The target was a DUF2642 domain-containing protein from Paenibacillus.

Target sequence: MSCKTQESLHDRAQRLLNQEALIVLGDDRELEGVILFMSSSCLVLRVCSDEVHLRVKIPFCKIREIFPGGGE

Starting antibody Fv, with heavy (HC) and light (LC) chains each numbered sequentially: VH: DVQLVESGGGLVQPGGSRKLSCAASGFTFSDRYFHWVRQAPEKGLEWVAYINDDGSEKYYADTVKGRFTISRDNPKNTLFLQMTSLRSEDTAMYYCARSVSSKSGKFNIIRVWGAGTTVTVSS VL: DIQLTQSPASLAVSLGQRVTISCRASESVKYKNTNLLQWYQQKPGQPPKLLIYAADYVLSGVPARFSGSGSGTDFSLNIHPVEEDDIAMYFCQQNKKFPFTFGGGTKLEIK

This is the structural model for those sequences.
């Protein structure tokens, strides 16, 4: 199964490394968090929910769009 | 499939009232943020109103403040625009729109649009 | 309120040419390091469609011939090369503060 990465999404993740981002998935779910790490095929997002910090590995092929977040 | 379907438009006399509905499907409605945007015939876009996920925050354009009320029924996956004291300049296509936004309300970007419903205010 | 002034109001160009549409804000739309300005395309009989967000992020699936630039108060949408499919109205929009506002629109035609 080939999970091909769109170059523009990889570039957007690079621009937002270590910053808040809003990730829209291919199934339209939205995740908000800090992009901690990325490779050629995925990114790792730190999501804070109810005072719990979770690290979520998200393949780029599952991402529809990456928006800058409103972190303070 | 993500879908927003407006209804409730039509012809109304000046001073009248009308309630628009926007039925949503294909996504979790209760944690999303919505707007109404209108477009007069052969004119540009005008932002009308915003509502956050639980309805605790609402904002309106000055042109409609005091006359229009945005609301939502999360169990029914429906957004509303209650319009009162309608004027001829309110004649427009009304779009329901869903935005992407952080929990803080910053970076609120309108992304998904319905097809619109037309309101015509005429004697 | 932040007013957005677009220019030109309309233009007609030949296929393959470059189009530049300008959007000027009455005050800065920049928050931290992000310009809170979008570009929308509206084809005849259709609702608007998001093309570019945060000034220069081209939405996935939008052709590479579209690009955005600018910062603070002065922004541009560029289309090169222009194709028949690009006949539309184009609107800039700010989301820095309520009320959100749109530019007056630019009508693009092919001569």
């Amino acid at each position: 199964m080939s999970c091909k990465t769109q170059e523009s999404l990889h570039d957007r993740a690079q621009r937002l490394l270590n910053q808040e981002a809003l990730i829209v998935l291919g199934d339209d779910r939205e995740l908000e968090g800090v992009i901690l790490f990325m490779s050629s095929s995925c990114l790792v997002l730190r999501v804070c929910s109810d005072e719990v910090h979770l690290r979520v590995k998200i393949p780029f092929c599952k991402i529809r769009e990456i928006f800058p977040g409103g972190g303070e | 499939d993500v879908q927003l379907v407006e209804s409730g438009g039509g012809l109304v006399q000046p001073g009248g009232s009308r309630k628009l509905s926007c039925a949503a499907s294909g996504f979790t409605f209760s944690d999303r943020y919505f707007h109404w945007v209108r477009q007069a015939p052969e004119k540009g876009l005008e932002w009308v109103a915003y509502i956050n996920d639980d309805g605790s925050e609402k904002y309106y354009a000055d042109t409609v403040k005091g006359r229009f009320t945005i609301s939502r029924d999360n169990p029914k996956n429906t957004l509303f625009l209650q319009m009162t004291s309608l004027r001829s300049e309110d004649t427009a296509m009304y779009y329901c729109a869903r935005s992407v936004s952080s929990k803080s309300g910053k970076f609120n970007i309108i992304r998904v649009w319905g097809a619109g419903t037309t309101v015509t205010v005429s004697s | 309120d932040i007013q957005l002034t677009q220019s030109p109001a309309s233009l007609a160009v030949s296929l393959g040419q470059r189009v530049t549409i300008s959007c000027r804000a009455s005050e800065s739309v920049k928050y931290k390091n992000t310009n809170l300005l979008q570009w929308y395309q509206q084809k005849p009989g259709q609702p608007p469609k998001l093309l570019i967000y945060a000034a220069d992020y081209v939405l996935s699936g939008v052709p590479a011939r579209f690009s955005g630039s600018g910062s603070g108060t002065d922004f541009s949408l560029n289309i090169h090369p222009v194709e028949e499919d690009d006949i539309a109205m184009y609107f800039c929009q700010q989301n820095k503060k309520f009320p959100f506002t749109f530019g007056g629109g630019t009508k693009l035609e092919i001569k």

All structures and binding effects described here were computed, and none was measured.

## Variant 1: HC S102F and LC L59R

These substitutions were predicted to improve binding. In CDR-H3, HC Ser102 had only grazed the target, whereas phenylalanine lay against target Glu20, Ala21, Leu22, Glu32, Pro68 and Gly69. In CDR-L2, LC Arg59 kept little of leucine's contact with target Glu65. Covering a partly nonpolar patch with a ring was the likelier benefit, though neither change was tested alone. Both were carried forward.

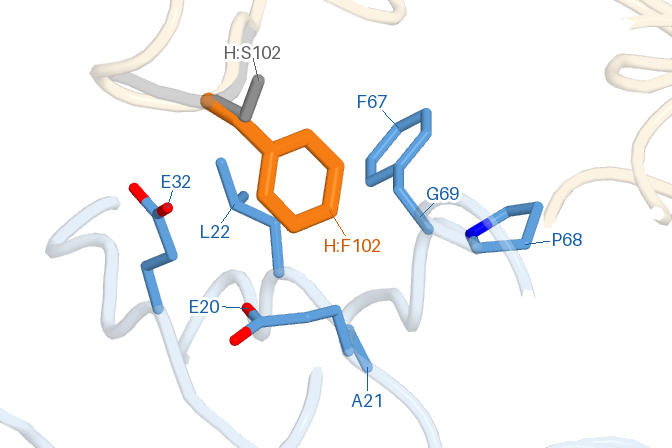
HC S102F near target Ala21, Leu22 and Pro68, with the old side chain gray, the new one orange and target residues blue. Throughout, dashed lines are the polar contacts of just the one model drawn; only those that persist from model to model count as bonds in the text.

## Variant 2: HC F102S and LC R59F

This pair was expected to hurt binding and was discarded. Returning HC 102 to serine left only faint contact with target Leu22 and Glu32. LC Phe59 rested against target Glu65, but apparently could not make up for the missing HC ring.

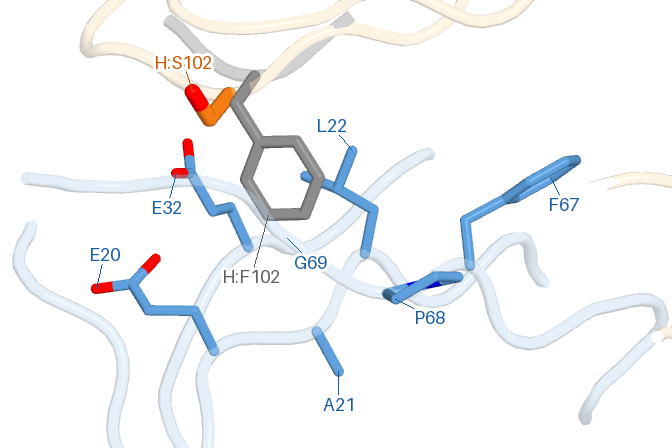
HC F102S near target Leu22, Glu32 and Pro68.

## Variant 3: LC Y53D and LC Y57S

Predicted binding was severely impaired, and the pair was dropped. LC Tyr53, a framework residue, had covered the target strand from Glu65 to Pro68, hydrogen-bonding to Arg12, Glu65 and the Ile66 backbone. LC Tyr57 in CDR-L2 had lain against target Pro68 and the helix bearing Arg12, Arg15 and Leu16. The variant could not be placed reliably, plausibly because two short polar side chains could not replace so much aromatic surface.

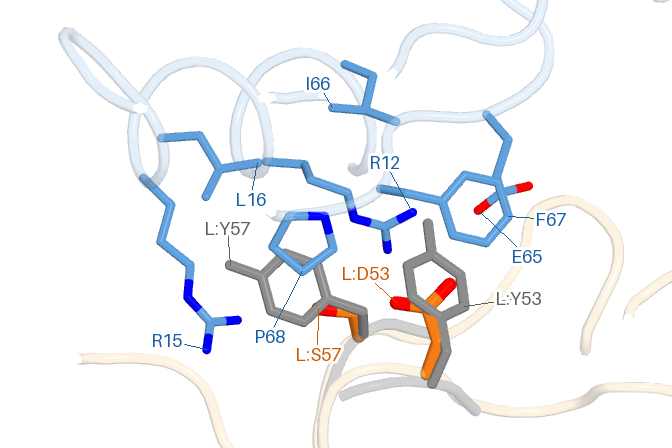
LC Y53D and Y57S, laid onto the earlier design's pose, near target Arg12, Arg15 and Glu65 to Pro68.

## Variant 4: HC I109V and LC T34V

Together these were expected to enhance affinity, and the variant became the best design so far. HC Val109 in CDR-H3 kept isoleucine's contact with target Phe67. In CDR-L1, LC Thr34 had hydrogen-bonded to the target Gly69 backbone, while valine instead leaned on target Pro68. A nonpolar side chain may have suited the proline ring better, although the HC change could also have contributed.

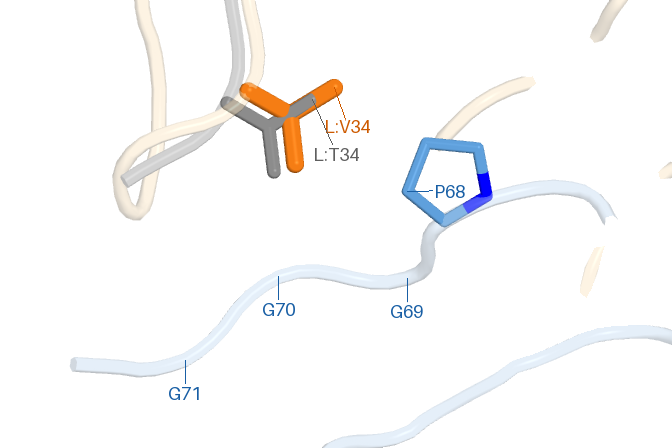
LC T34V beside target Pro68 to Gly71.

## Variant 5: HC F107I and LC F98Y

Binding was predicted to improve, so both substitutions were kept. HC Phe107 in CDR-H3 had touched target Gly69 and Gly70, and isoleucine retained only Gly69. LC 98 in CDR-L3 made no lasting target contact with either ring. Neither site explained the gain directly. Elsewhere, LC Asn33 gained a hydrogen bond to target Gln19 and LC Tyr57 reached target Leu16, though other contacts were lost.

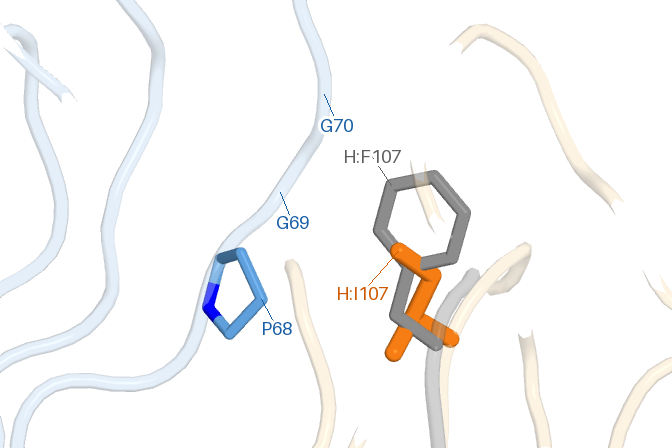
HC F107I beside target Pro68, Gly69 and Gly70.

## Variant 6: HC R98N and LC Y53R

This combination was expected to reduce affinity sharply and was rejected. HC Arg98 in CDR-H3 had formed a salt bridge with target Asp28, which neutral asparagine could not reproduce. LC Y53R removed the ring covering target Glu65 to Pro68. No dependable binding arrangement emerged, and either loss could have been responsible.

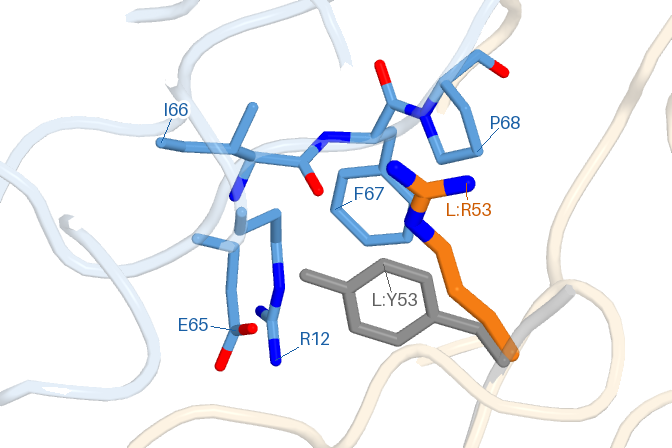
LC Y53R, laid onto the earlier design's pose, near target Arg12 and Glu65 to Pro68.

## Variant 7: LC D56N and LC S60D

These CDR-L2 substitutions were predicted to impair binding and were not retained. LC Asn56 lost aspartate's salt bridge with target Arg15. LC Asp60 touched target Arg64, but the backbone hydrogen bond from Ser60 to target Glu65 disappeared, as did LC Tyr53's packing against that glutamate. A new negative charge near Glu65 may have unsettled this region.

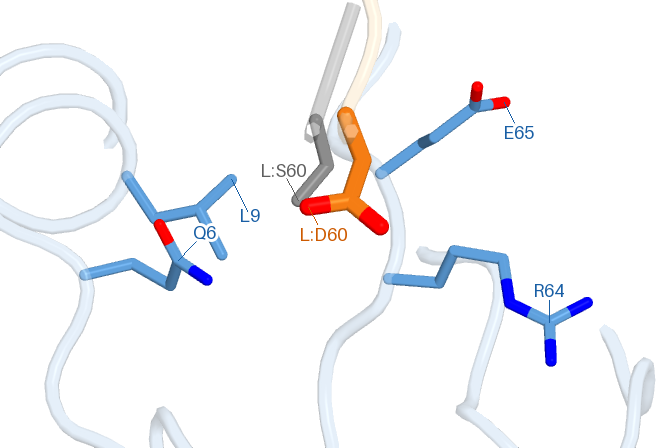
LC S60D near target Arg64 and Glu65.

## Variant 8: LC Y53R and LC R59K

The pair was expected to hurt binding badly and was set aside. LC Lys59 gained a salt bridge with target Glu65, but LC Arg53 touched only target Phe67, giving up the tyrosine's hydrogen bonds and most of its packing. A flexible, charged side chain appeared a poor replacement for a flat ring on this strand.

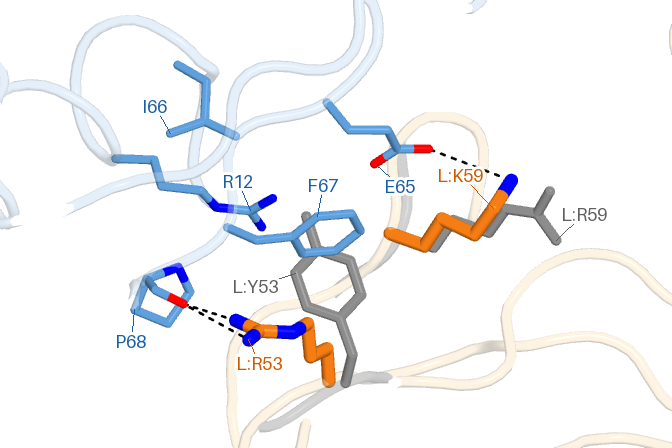
LC Y53R and R59K near target Arg12 and Glu65 to Pro68.

## Variant 9: HC R32Q and LC V58L

Predicted binding was essentially unchanged, and the best design so far stood. HC Arg32 in CDR-H1 had formed salt bridges with target Asp28 and Glu30, whereas glutamine merely brushed Glu30. Those charge pairs seemed to add little, perhaps because water competed for them. LC Leu58 in CDR-L2 kept valine's hydrogen bond to target Arg12, which used the LC backbone.

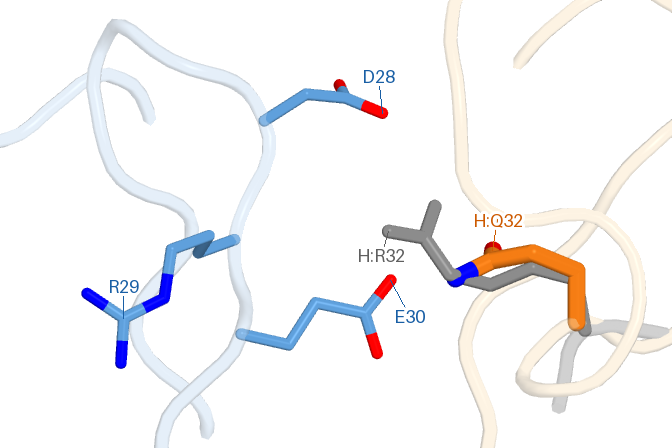
HC R32Q near target Asp28, Arg29 and Glu30.

## Variant 10: HC R32K and HC I107V

These substitutions were expected to leave affinity about the same and were not adopted. HC Lys32 lay against target Glu30 without arginine's salt bridges, while HC Arg98 picked up a bridge to Glu30, possibly compensating. HC Val107 still touched target Gly69, suggesting that the smaller branched side chain sufficed.

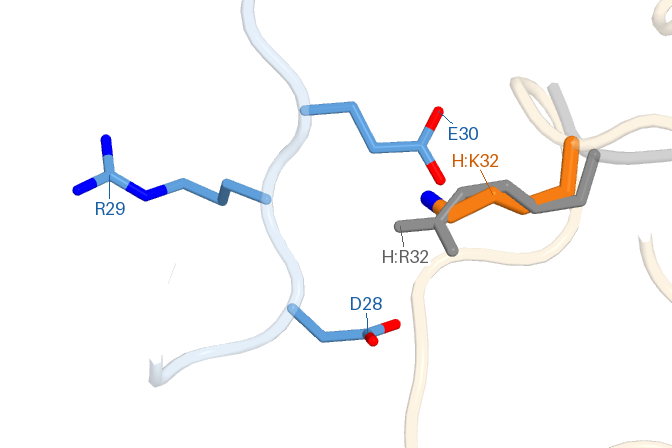
HC R32K near target Asp28, Arg29 and Glu30.

## Variant 11: HC R98K and LC D56Q

Binding was predicted to hold steady, so neither change was kept. HC Lys98 preserved the salt bridge with target Asp28, consistent with either positive residue serving there. LC Gln56 lost the bridge to target Arg15. Its apparent dispensability suggested that S60D had been the more damaging part of variant 7.

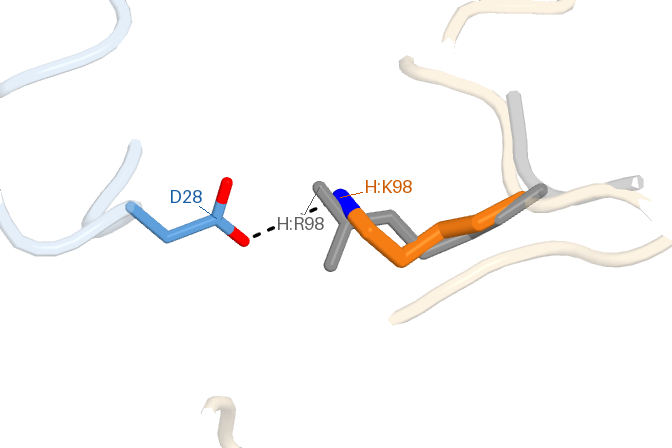
HC R98K beside target Asp28.

## Variant 12: HC K103I and LC S60A

A steep fall in affinity was predicted, and the variant was discarded. HC Lys103 in CDR-H3 had lain against target Glu32, bonded to it through the HC backbone, and hydrogen-bonded to the target Cys48 backbone. LC Ser60 had made a backbone hydrogen bond to target Glu65. The variant had no trustworthy placement. Losing lysine's long, polar reach or disturbing the LC loop could have explained this, but the two were not separated.

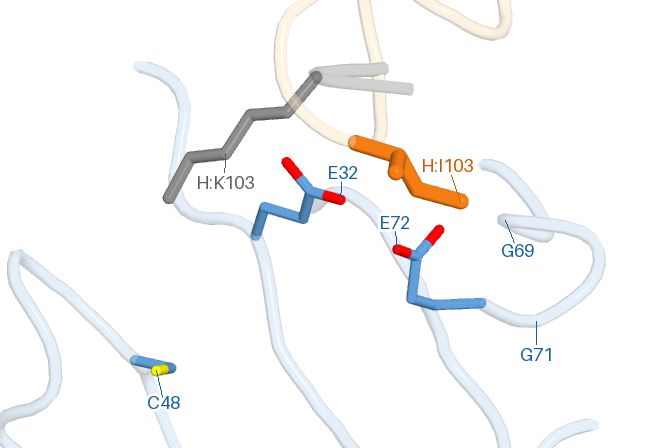
HC K103I near target Glu32, Cys48 and Gly71.

## Variant 13: HC R98L and HC S101D

This CDR-H3 pair was expected to reduce affinity and was dropped. HC Leu98 made no stable target contact, and both HC 98 and HC Arg32 lost their salt bridges to target Asp28. HC Asp101, like serine, only skimmed target Leu22 and Glu32. Removing a positive charge and adding a negative one probably suited this acidic surface poorly.

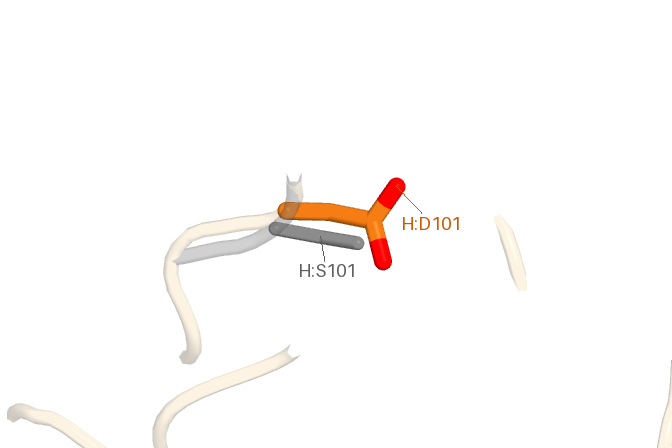
HC S101D, with no target residue close enough to be drawn.

## Variant 14: HC F27P and LC R59Y

These were predicted to make little difference to binding and were not carried forward. HC Pro27 in CDR-H1 lost phenylalanine's marginal contact with target Asp28. LC Tyr59 rested on target Glu65, which arginine had hardly reached. That apparent tolerance of a ring at LC 59 pointed to HC F102S as the main cost in variant 2.

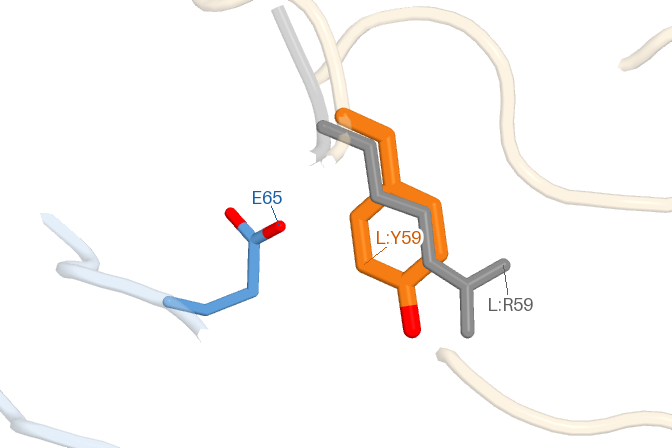
LC R59Y beside target Glu65.

## Variant 15: HC R32S and LC Y53F

Expected affinity stayed about level, leaving the best design so far in place. HC Ser32 lost steady contact with the target, and HC Arg98 again bridged to target Glu30. LC Phe53 lost tyrosine's hydrogen bonds but still covered target Glu65 to Pro68. Set beside the aspartate and arginine variants, this suggested that the ring mattered more than its hydroxyl.

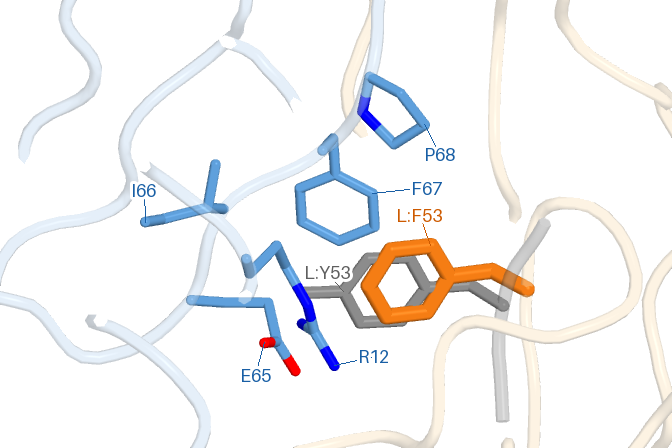
LC Y53F near target Arg12 and Glu65 to Pro68.

## Variant 16: HC F102Y and LC K32L

The two were predicted to impair binding greatly and were rejected. HC Phe102 had nestled among target Ala21, Leu22, Glu32 and Phe67 to Gly69, while LC Lys32 in CDR-L1 had touched target Gly70. The complex could not be modelled with confidence. The added hydroxyl may have fitted poorly in that patch, but losing the lysine near the target's acidic C-terminus was also a possible cause.

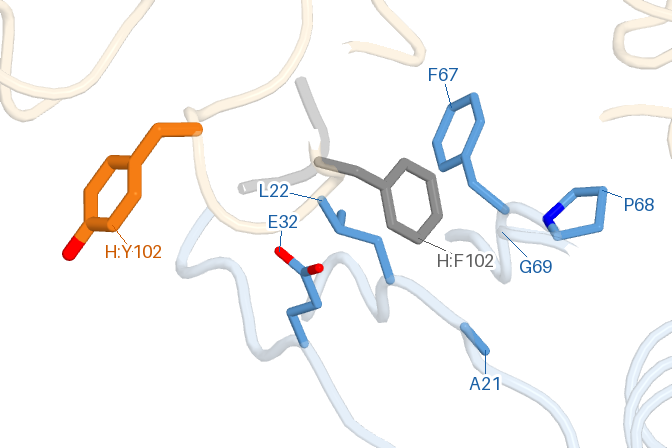
HC F102Y, laid onto the earlier design's pose, near target Ala21, Leu22 and Pro68.

## What the predictions favored

The best design overall was variant 5, carrying HC S102F, F107I and I109V with LC T34V, L59R and F98Y. Its interface was modelled confidently, and it was predicted to bind far better than the start.

Final sequence: VH: DVQLVESGGGLVQPGGSRKLSCAASGFTFSDRYFHWVRQAPEKGLEWVAYINDDGSEKYYADTVKGRFTISRDNPKNTLFLQMTSLRSEDTAMYYCARSVSFKSGKINVIRVWGAGTTVTVSS VL: DIQLTQSPASLAVSLGQRVTISCRASESVKYKNVNLLQWYQQKPGQPPKLLIYAADYVRSGVPARFSGSGSGTDFSLNIHPVEEDDIAMYFCQQNKKYPFTFGGGTKLEIK

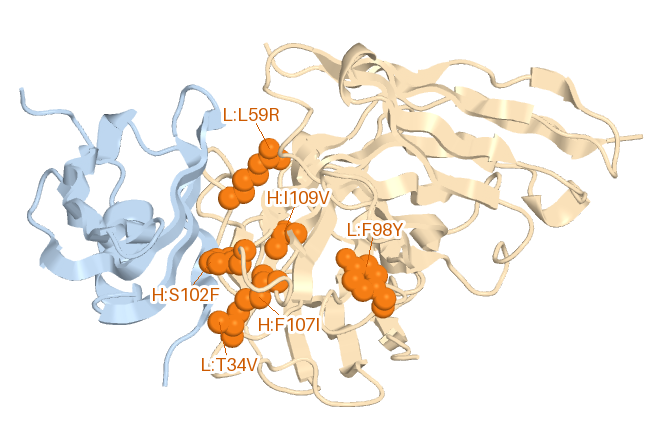
The final complex, with the target pale blue, the binder pale orange and side chains differing from the start as orange spheres.

Because substitutions came in pairs, preferences at single positions remained inferences. The predictions favored aromatic cover around target Phe67 and Pro68: phenylalanine at HC 102, tyrosine or phenylalanine at LC 53, and tyrosine at LC 57 against the helix. Branched nonpolar residues suited HC 107, HC 109 and LC 34 alongside them. Arginine or lysine at HC 98 suited target Asp28, and keeping HC Lys103, LC Lys32 and LC Ser60 was the safer choice.

HC 32 and LC 59 appeared permissive, and the salt bridge from LC 56 seemed optional. The predictions argued against charged residues at LC 53, serine or tyrosine at HC 102, an uncharged HC 98, and new aspartates at HC 101 or LC 60, near the target's own acidic residues.